The target is a DUF1289 domain-containing protein from a BD1-7 clade bacterium. Its binding site is largely helical, combining a stretch from the first half of the chain with another near the C-terminus.

Target sequence: MELKTVKTPCVGICSTGIGDEVCRGCKRFSHEVIHWNGYDYEQKALIESRLVGLLTQIIRNKFEIVDEGLMRWQIDQQPIEVPMHRDLYCQAYTLIKAGASQISDPAEFGFRVLPASIHKDLKTLCFDIDTEYYALSVAHYQRCFVDFGSRSA

The starting design is a 91-residue minibinder: NSEDEKILKSFIKKFKKLDKKIENGEISEELAEEFEEVADEFKEFVKNADLSDNPAARSLKTLAEQYVSVIMIPLDAYAARQKAKKKKKKN

This is the structural model for those sequences.
Amino acid sequence: MELKTVKTPCVGICSTGIGDEVCRGCKRFSHEVIHWNGYDYEQKALIESRLVGLLTQIIRNKFEIVDEGLMRWQIDQQPIEVPMHRDLYCQAYTLIKAGASQISDPAEFGFRVLPASIHKDLKTLCFDIDTEYYALSVAHYQRCFVDFGSRSA
Amino acid sequence: NSEDEKILKSFIKKFKKLDKKIENGEISEELAEEFEEVADEFKEFVKNADLSDNPAARSLKTLAEQYVSVIMIPLDAYAARQKAKKKKKKN
């Protein structure tokens, strides 16, 4: 019998600061951080799917992986821990964010910056991705848990 | 009570079905409307239900909410694409 598990999304910087609806680090909803260890596999997998799905959509509007083999090789070669259980775009984002000040040629890493973002340096672009990820996560929280009462008939 | 659990399981079944259609690439305006109707019914149920004495029902509520948040992602992306198409046609 093989037990199923989901790696905890927290990367050691999660905070459920006073008033925060969403963890600024892992982007889980605050109640999900608090109750994580009580969730079963299906619940944890759904939360992970939401996190990955939203982040991947945002990343795909900024970067394109043009050589998956080269990207995977670079991930393996670099001394950077990436979320190997996630979509390759999420893994690439972790790598690119960690190396943002050192990567001079995206082609060496198998990716290109899309035209709408080509004028931004990688550090700024990764910051913009994180900012959008947080903002959209808050918006989803509000639709699911706050705006619920305002739509009651 | 066990009636709340049955109702919540029914919602979960409906959300699983919608999620599967999305996984199969079957996103459409009709699917988005169906999701919004089911999600609104679910939210109304949760608003009116007292689940404080039923841990199993609270767990099912949480699972249903988790499905809603997952399904919302691709449907929001779809809605954004449709809005962009209308803006381009008017320009």

The binder's third helix supplies most of the starting contacts, facing target residues from E42 to L54 and from H140 to F145. Each variant is made from, and compared with, the best design so far, called the incumbent. All structures are predicted, and each outcome comes from comparing computed interfaces rather than from measurement.

## Variant 1

K47Q+Q66V+Y67M replaces binder K47 and Y67, which hydrogen-bond to target S152 and E42 respectively, and Q66, which rests against target Q43 and L46. The variant is predicted to be a worse binder than the incumbent. Both bonds vanish, and although V66 meets target L46 and I47, M67 only grazes L46. New bonds from binder S59 to target Q43 apparently cannot compensate.

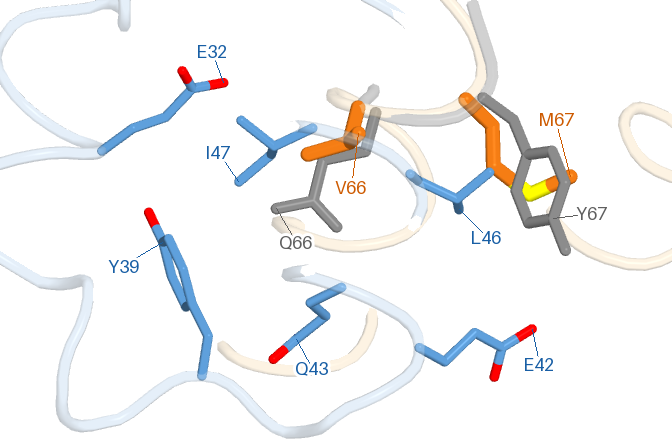
Q66V+Y67M, with old side chains gray, new ones orange and target residues, including E42, Q43 and L46, blue. The close-ups each come from a single predicted structure, whose polar contacts are dashed; some don't hold up in repeat predictions, and the text doesn't count them.

## Variant 2

E36Q+E65F+I73S alters binder E36, salt-bridged to target R151; E65, against target F145; and I73, against target R50, L54 and H140. In the prediction, this variant binds less strongly. F65 gains contacts, but the bridge disappears and S73 hardly reaches the target, losses that probably outweigh the gain.

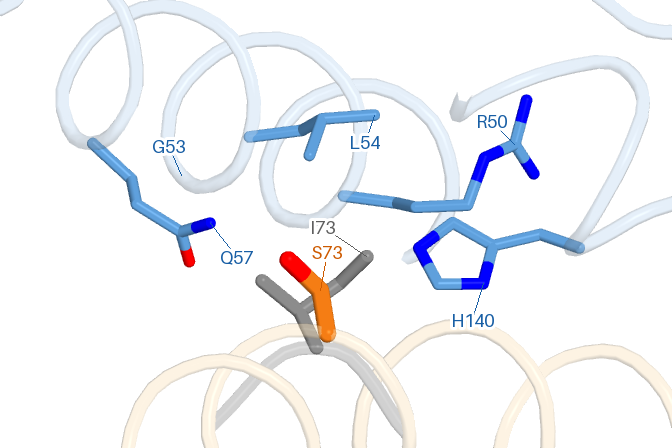
I73S beside target R50, L54 and H140.

## Variant 3

Q66N shortens the side chain lying against target Q43 and L46. This form is expected to grip the target far less tightly. No reliable placement emerges, so contacts cannot explain the result, though glutamine's extra reach may matter.

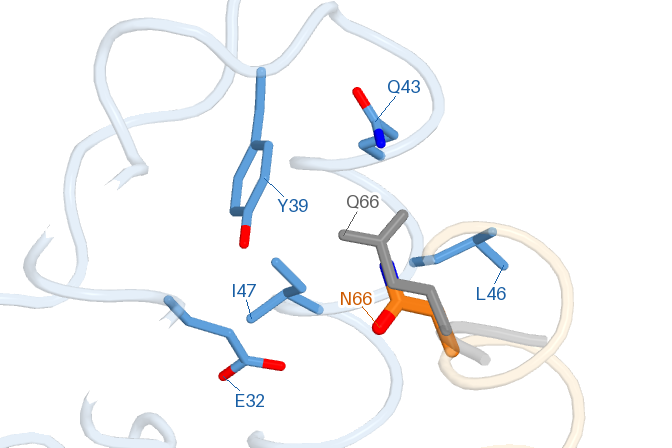
Q66N beside target Q43, L46 and I47.

## Variant 4

S59Q+T62S+I73H changes two binder residues with little or no target contact, plus the isoleucine against target R50, L54 and H140. The result is a worse predicted binder. Q59 and S62 remain peripheral, while H73 hydrogen-bonds to target Q57 and the G53 backbone. Burying a polar ring may cost more than those bonds repay.

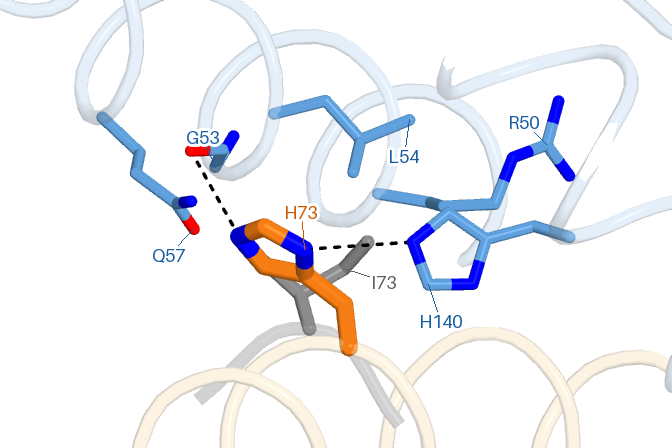
I73H beside target G53, L54 and Q57.

## Variant 5

I73V trims one carbon from that same isoleucine. The variant is computed to bind more strongly and becomes the incumbent. V73 keeps target L54 and H140 and trades R50 for G53, suggesting that a compact hydrophobic group fits this spot more comfortably.

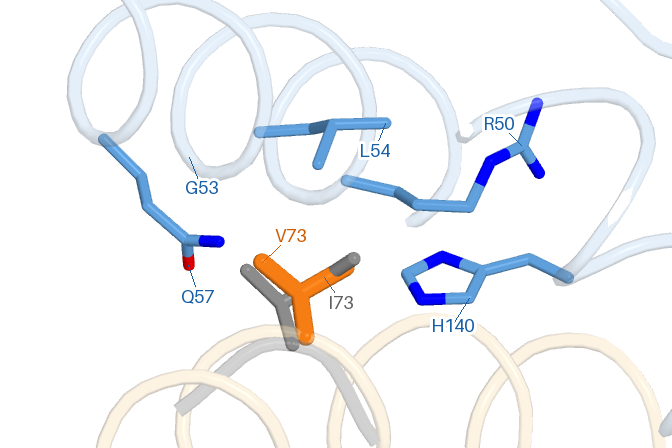
I73V beside target G53, L54 and H140.

## Variant 6

M72L+D76Q replaces binder M72, against target R143 and C144, and D76, which hydrogen-bonds to target H140 and salt-bridges R143. The modelled grip is about as tight, so the incumbent stays. Q76 keeps the hydrogen bond without the bridge, and L72 touches only R143. Binder V73 regains target R50, perhaps offsetting the losses.

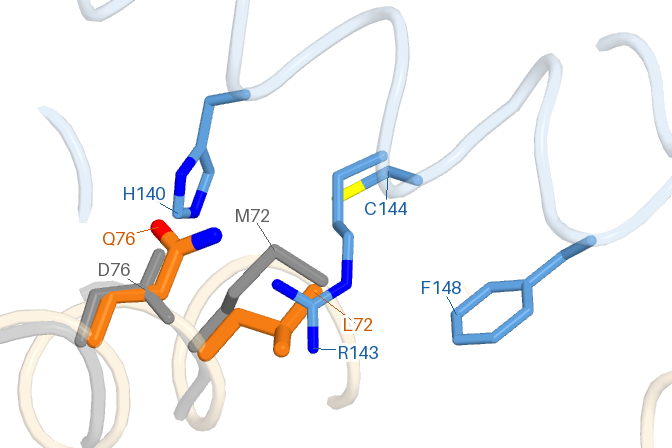
M72L+D76Q beside target H140, R143 and C144.

## Variant 7

In E36Y+Y67H+A77T, binder E36 currently lacks a steady partner, Y67 bonds to target E42 and rests on L46, and A77 touches target Q57. The variant is predicted to be a far worse binder. Y36 and T77 gain hydrogen bonds to target R143 and Q57, but H67 loses the E42 bond and binder V73 leaves target G53. Histidine may be too short, though its effect is not isolated.

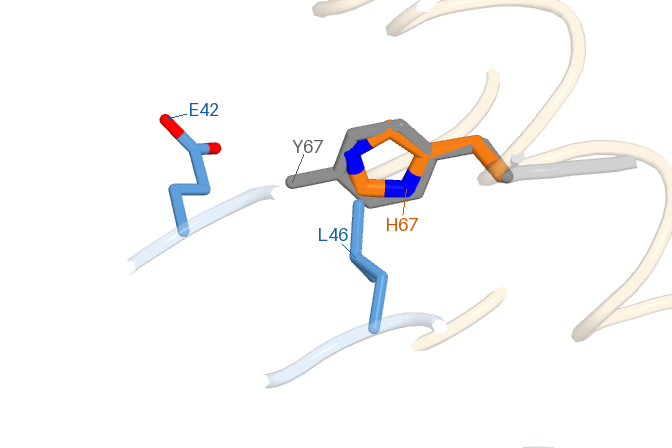
Y67H beside target E42 and L46.

## Variant 8

K6R+V46L+E65L changes binder K6 and V46, neither in steady target contact, and E65, against target F145. Predicted binding is stronger, and all three substitutions carry forward. R6 stays off the interface, while the binder's new L46 and L65 both reach target F148, with L65 retaining F145. Leucines plausibly suit these aromatic rings, but no substitution can claim the gain alone.

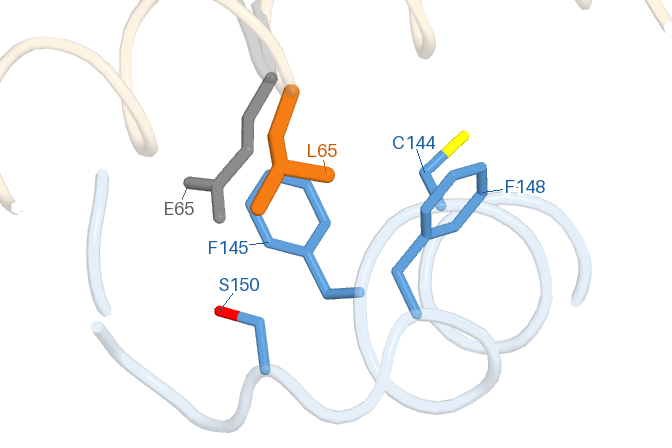
E65L beside target F145 and F148.

## Variant 9

L63R+L65Y+Q66M replaces binder L63, against target E42; L65, against both target phenylalanines; and Q66, now hydrogen-bonded to target Q43. This form is expected to grip less tightly. R63 salt-bridges target D40 and E42, and Y65 and M66 spread farther. However, the Q43 bond goes, binder L46 leaves target F148, and binder S69 leaves target C144. Bulkier groups may unsettle the fit.

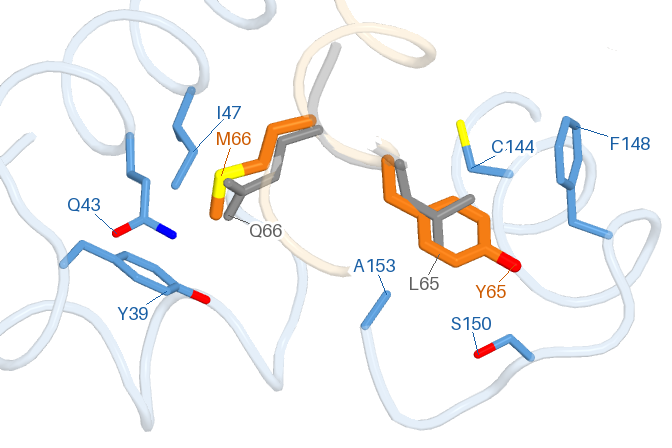
L65Y+Q66M beside target Y39, Q43, F148 and S150.

## Variant 10

S69G+M72F changes binder S69, touching target C144, and M72, touching target R143, C144 and F148. The variant is a better predicted binder and becomes the incumbent. G69 only brushes target R50 and C144, while F72 lies against R143 and C144. The contacts do not explain the gain, although glycine might let the helices settle closer.

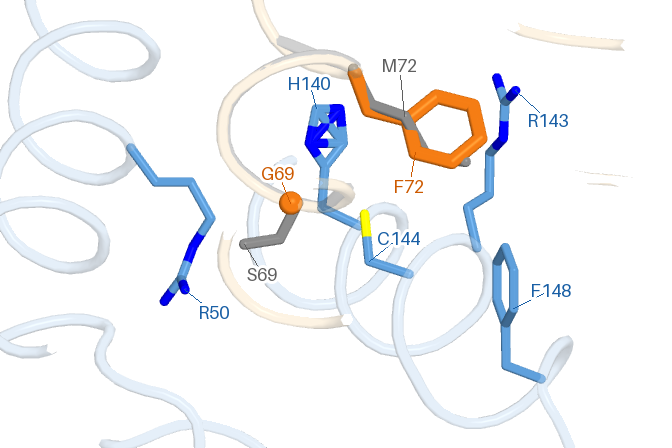
S69G+M72F beside target R50, R143 and C144.

## Variant 11

L65S+Y67H removes the leucine against target F148 and the tyrosine engaging target E42 and L46. The variant is computed to bind far less strongly. S65 meets target F145 instead, and H67 keeps only L46. Losing both F148 packing and the E42 hydrogen bond is the likely cause.

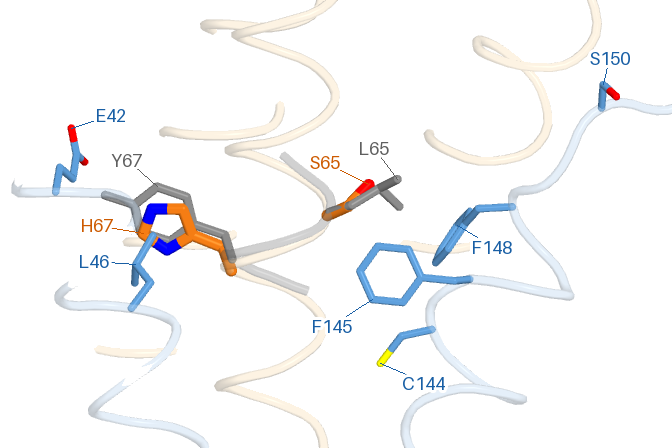
L65S+Y67H beside target E42, L46, F145 and F148.

## Variant 12

K13R exchanges a first-helix lysine that has no lasting target contact. The predicted grip is about as tight, and the incumbent stays. Arginine finds no partner either, as might be expected for a conservative change away from the interface.

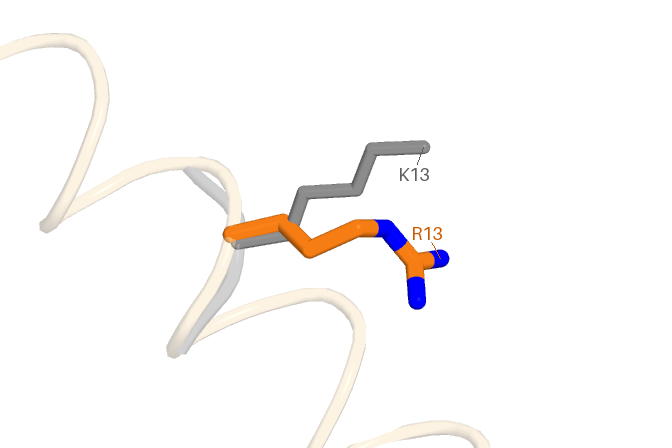
K13R, with no target residue near enough to draw.

## Variant 13

F72L removes the ring lying against target R143 and C144. The variant is predicted to be about as good a binder and is not kept. Leucine touches the same pair, suggesting that aromaticity is unnecessary here.

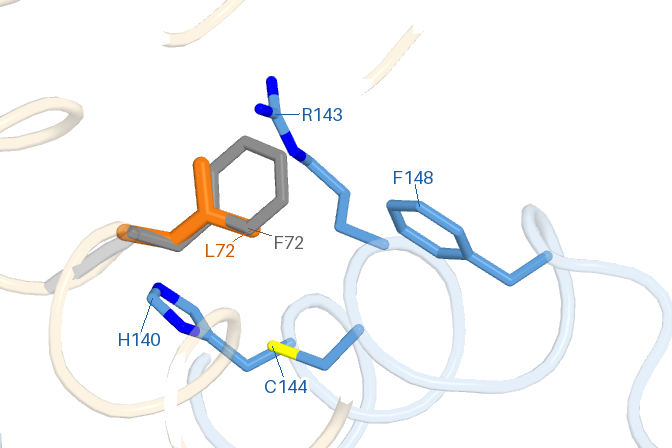
F72L beside target R143 and C144.

## Variant 14

L65I+Q66H changes binder L65, against target F148, and Q66, bonded to target Q43. Modelled binding is far weaker. I65 shifts to target F145, H66 touches Q43 without bonding, and binder V73 loses target R50. Both substituted positions may demand a particular shape, beyond broadly similar chemistry.

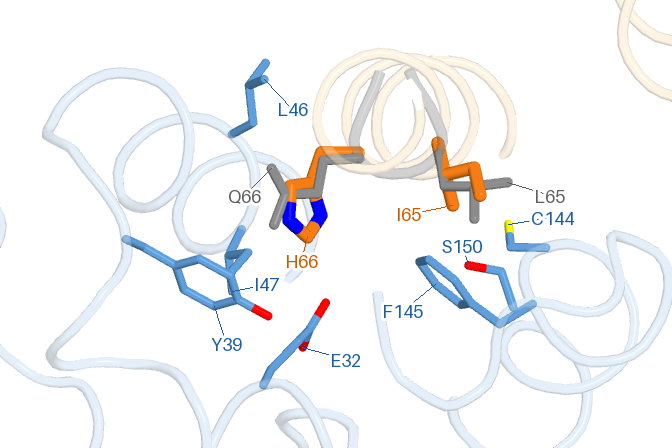
L65I+Q66H beside target L46, I47 and F145.

## Variant 15

I27A+F72Y alters a binder loop residue without steady target contact and the ring against target R143 and C144. This form is expected to grip about as tightly, leaving the incumbent in place. A27 remains uninvolved and Y72 keeps both partners, so the added hydroxyl seems tolerated.

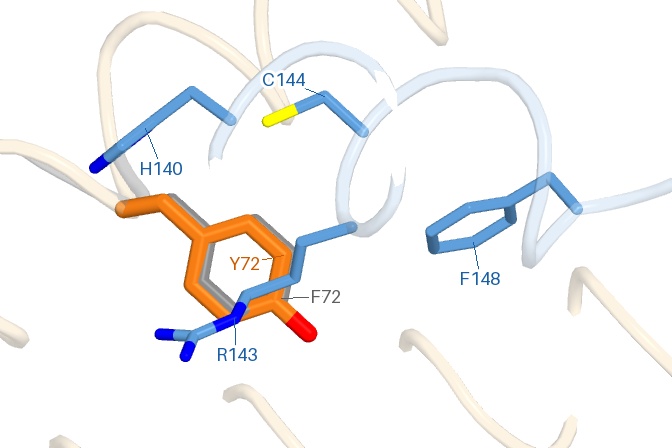
F72Y beside target R143 and C144.

## Variant 16

K61Q+G69N+F72Q replaces binder K61, hydrogen-bonded to target S150; G69, skimming target R50 and C144; and F72, against target R143 and C144. The variant is a worse predicted binder. Q61 loses its bond, while N69 bonds to target H140 and touches F29, C144 and F145, and Q72 adds H140 contact. Burying polar amides may be costly despite these additions.

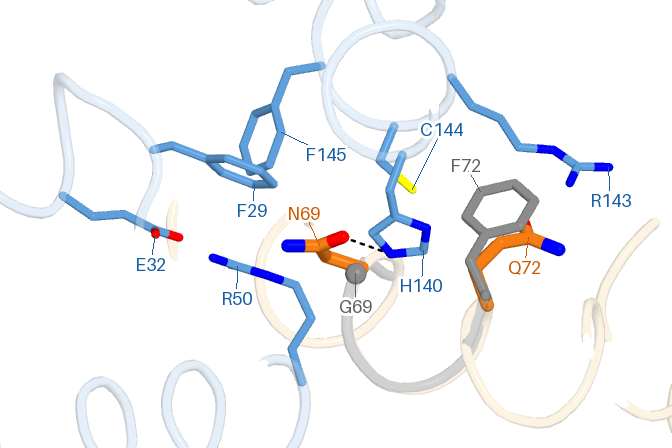
G69N+F72Q beside target F29, H140, R143 and C144.

## Variant 17

K61S+L63F+F72M changes binder K61, bonded to target S150; L63, against target E42; and F72, against target R143 and C144. The variant is computed to bind less strongly. S61 loses contact and M72 keeps only R143. F63 spreads over target E42, Q43 and L46, possibly displacing binder Y67, whose E42 bond disappears.

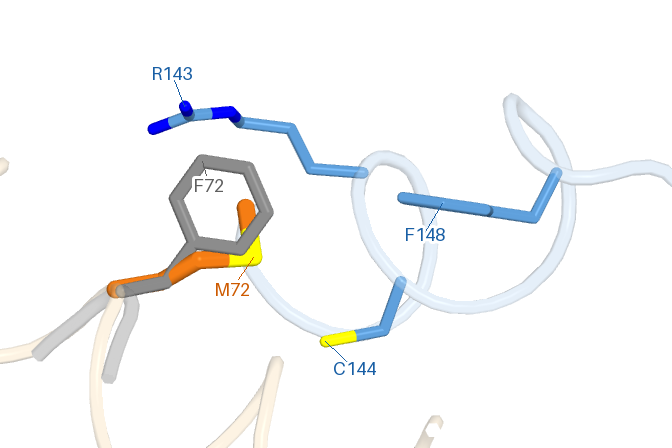
F72M beside target R143, C144 and F148.

## The resulting design

The best design is variant 10, carrying K6R+V46L+E65L+S69G+M72F+I73V. It is predicted to bind far better than the start, with a confidently modelled interface.

Final sequence: NSEDERILKSFIKKFKKLDKKIENGEISEELAEEFEEVADEFKEFLKNADLSDNPAARSLKTLALQYVGVIFVPLDAYAARQKAKKKKKKN

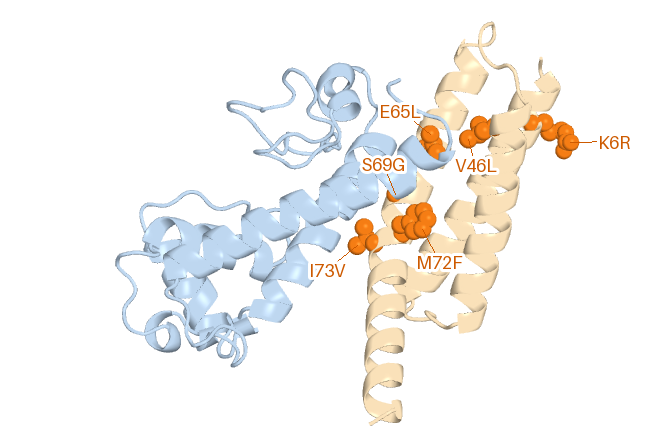
The final complex, with the target pale blue, the binder pale orange and side chains that differ from the start as orange spheres.

## What this target wants

The predictions favor a binder helix combining well-placed polar groups with modest hydrophobic ones. Binder Q66 and Y67 hydrogen-bond to target Q43 and E42 while covering target L46. Every variant replacing either fares worse, though only Q66 is tested alone. Binder K16 and L63 also engage target E42.

Target F148 appears to want hydrophobic surroundings, supplied by binder L46 and L65 alongside A39, F42, V68 and the side chain of K43. Valine is favored at binder position 73, against target G53 and L54. Position 72 accepts phenylalanine, leucine or tyrosine against target R143 and C144, with glycine at binder position 69. Binder K61 bonds to target S150, and D76 to target H140 and R143, although that salt bridge seems dispensable.

The predictions discourage shortening binder Q66 and, on evidence from combined substitutions, replacing Y67, enlarging L63, exchanging L65 or placing polar groups at positions 69 and 73. Extra contacts alone are a poor guide, since several variants add hydrogen bonds or salt bridges and are still predicted to bind less well.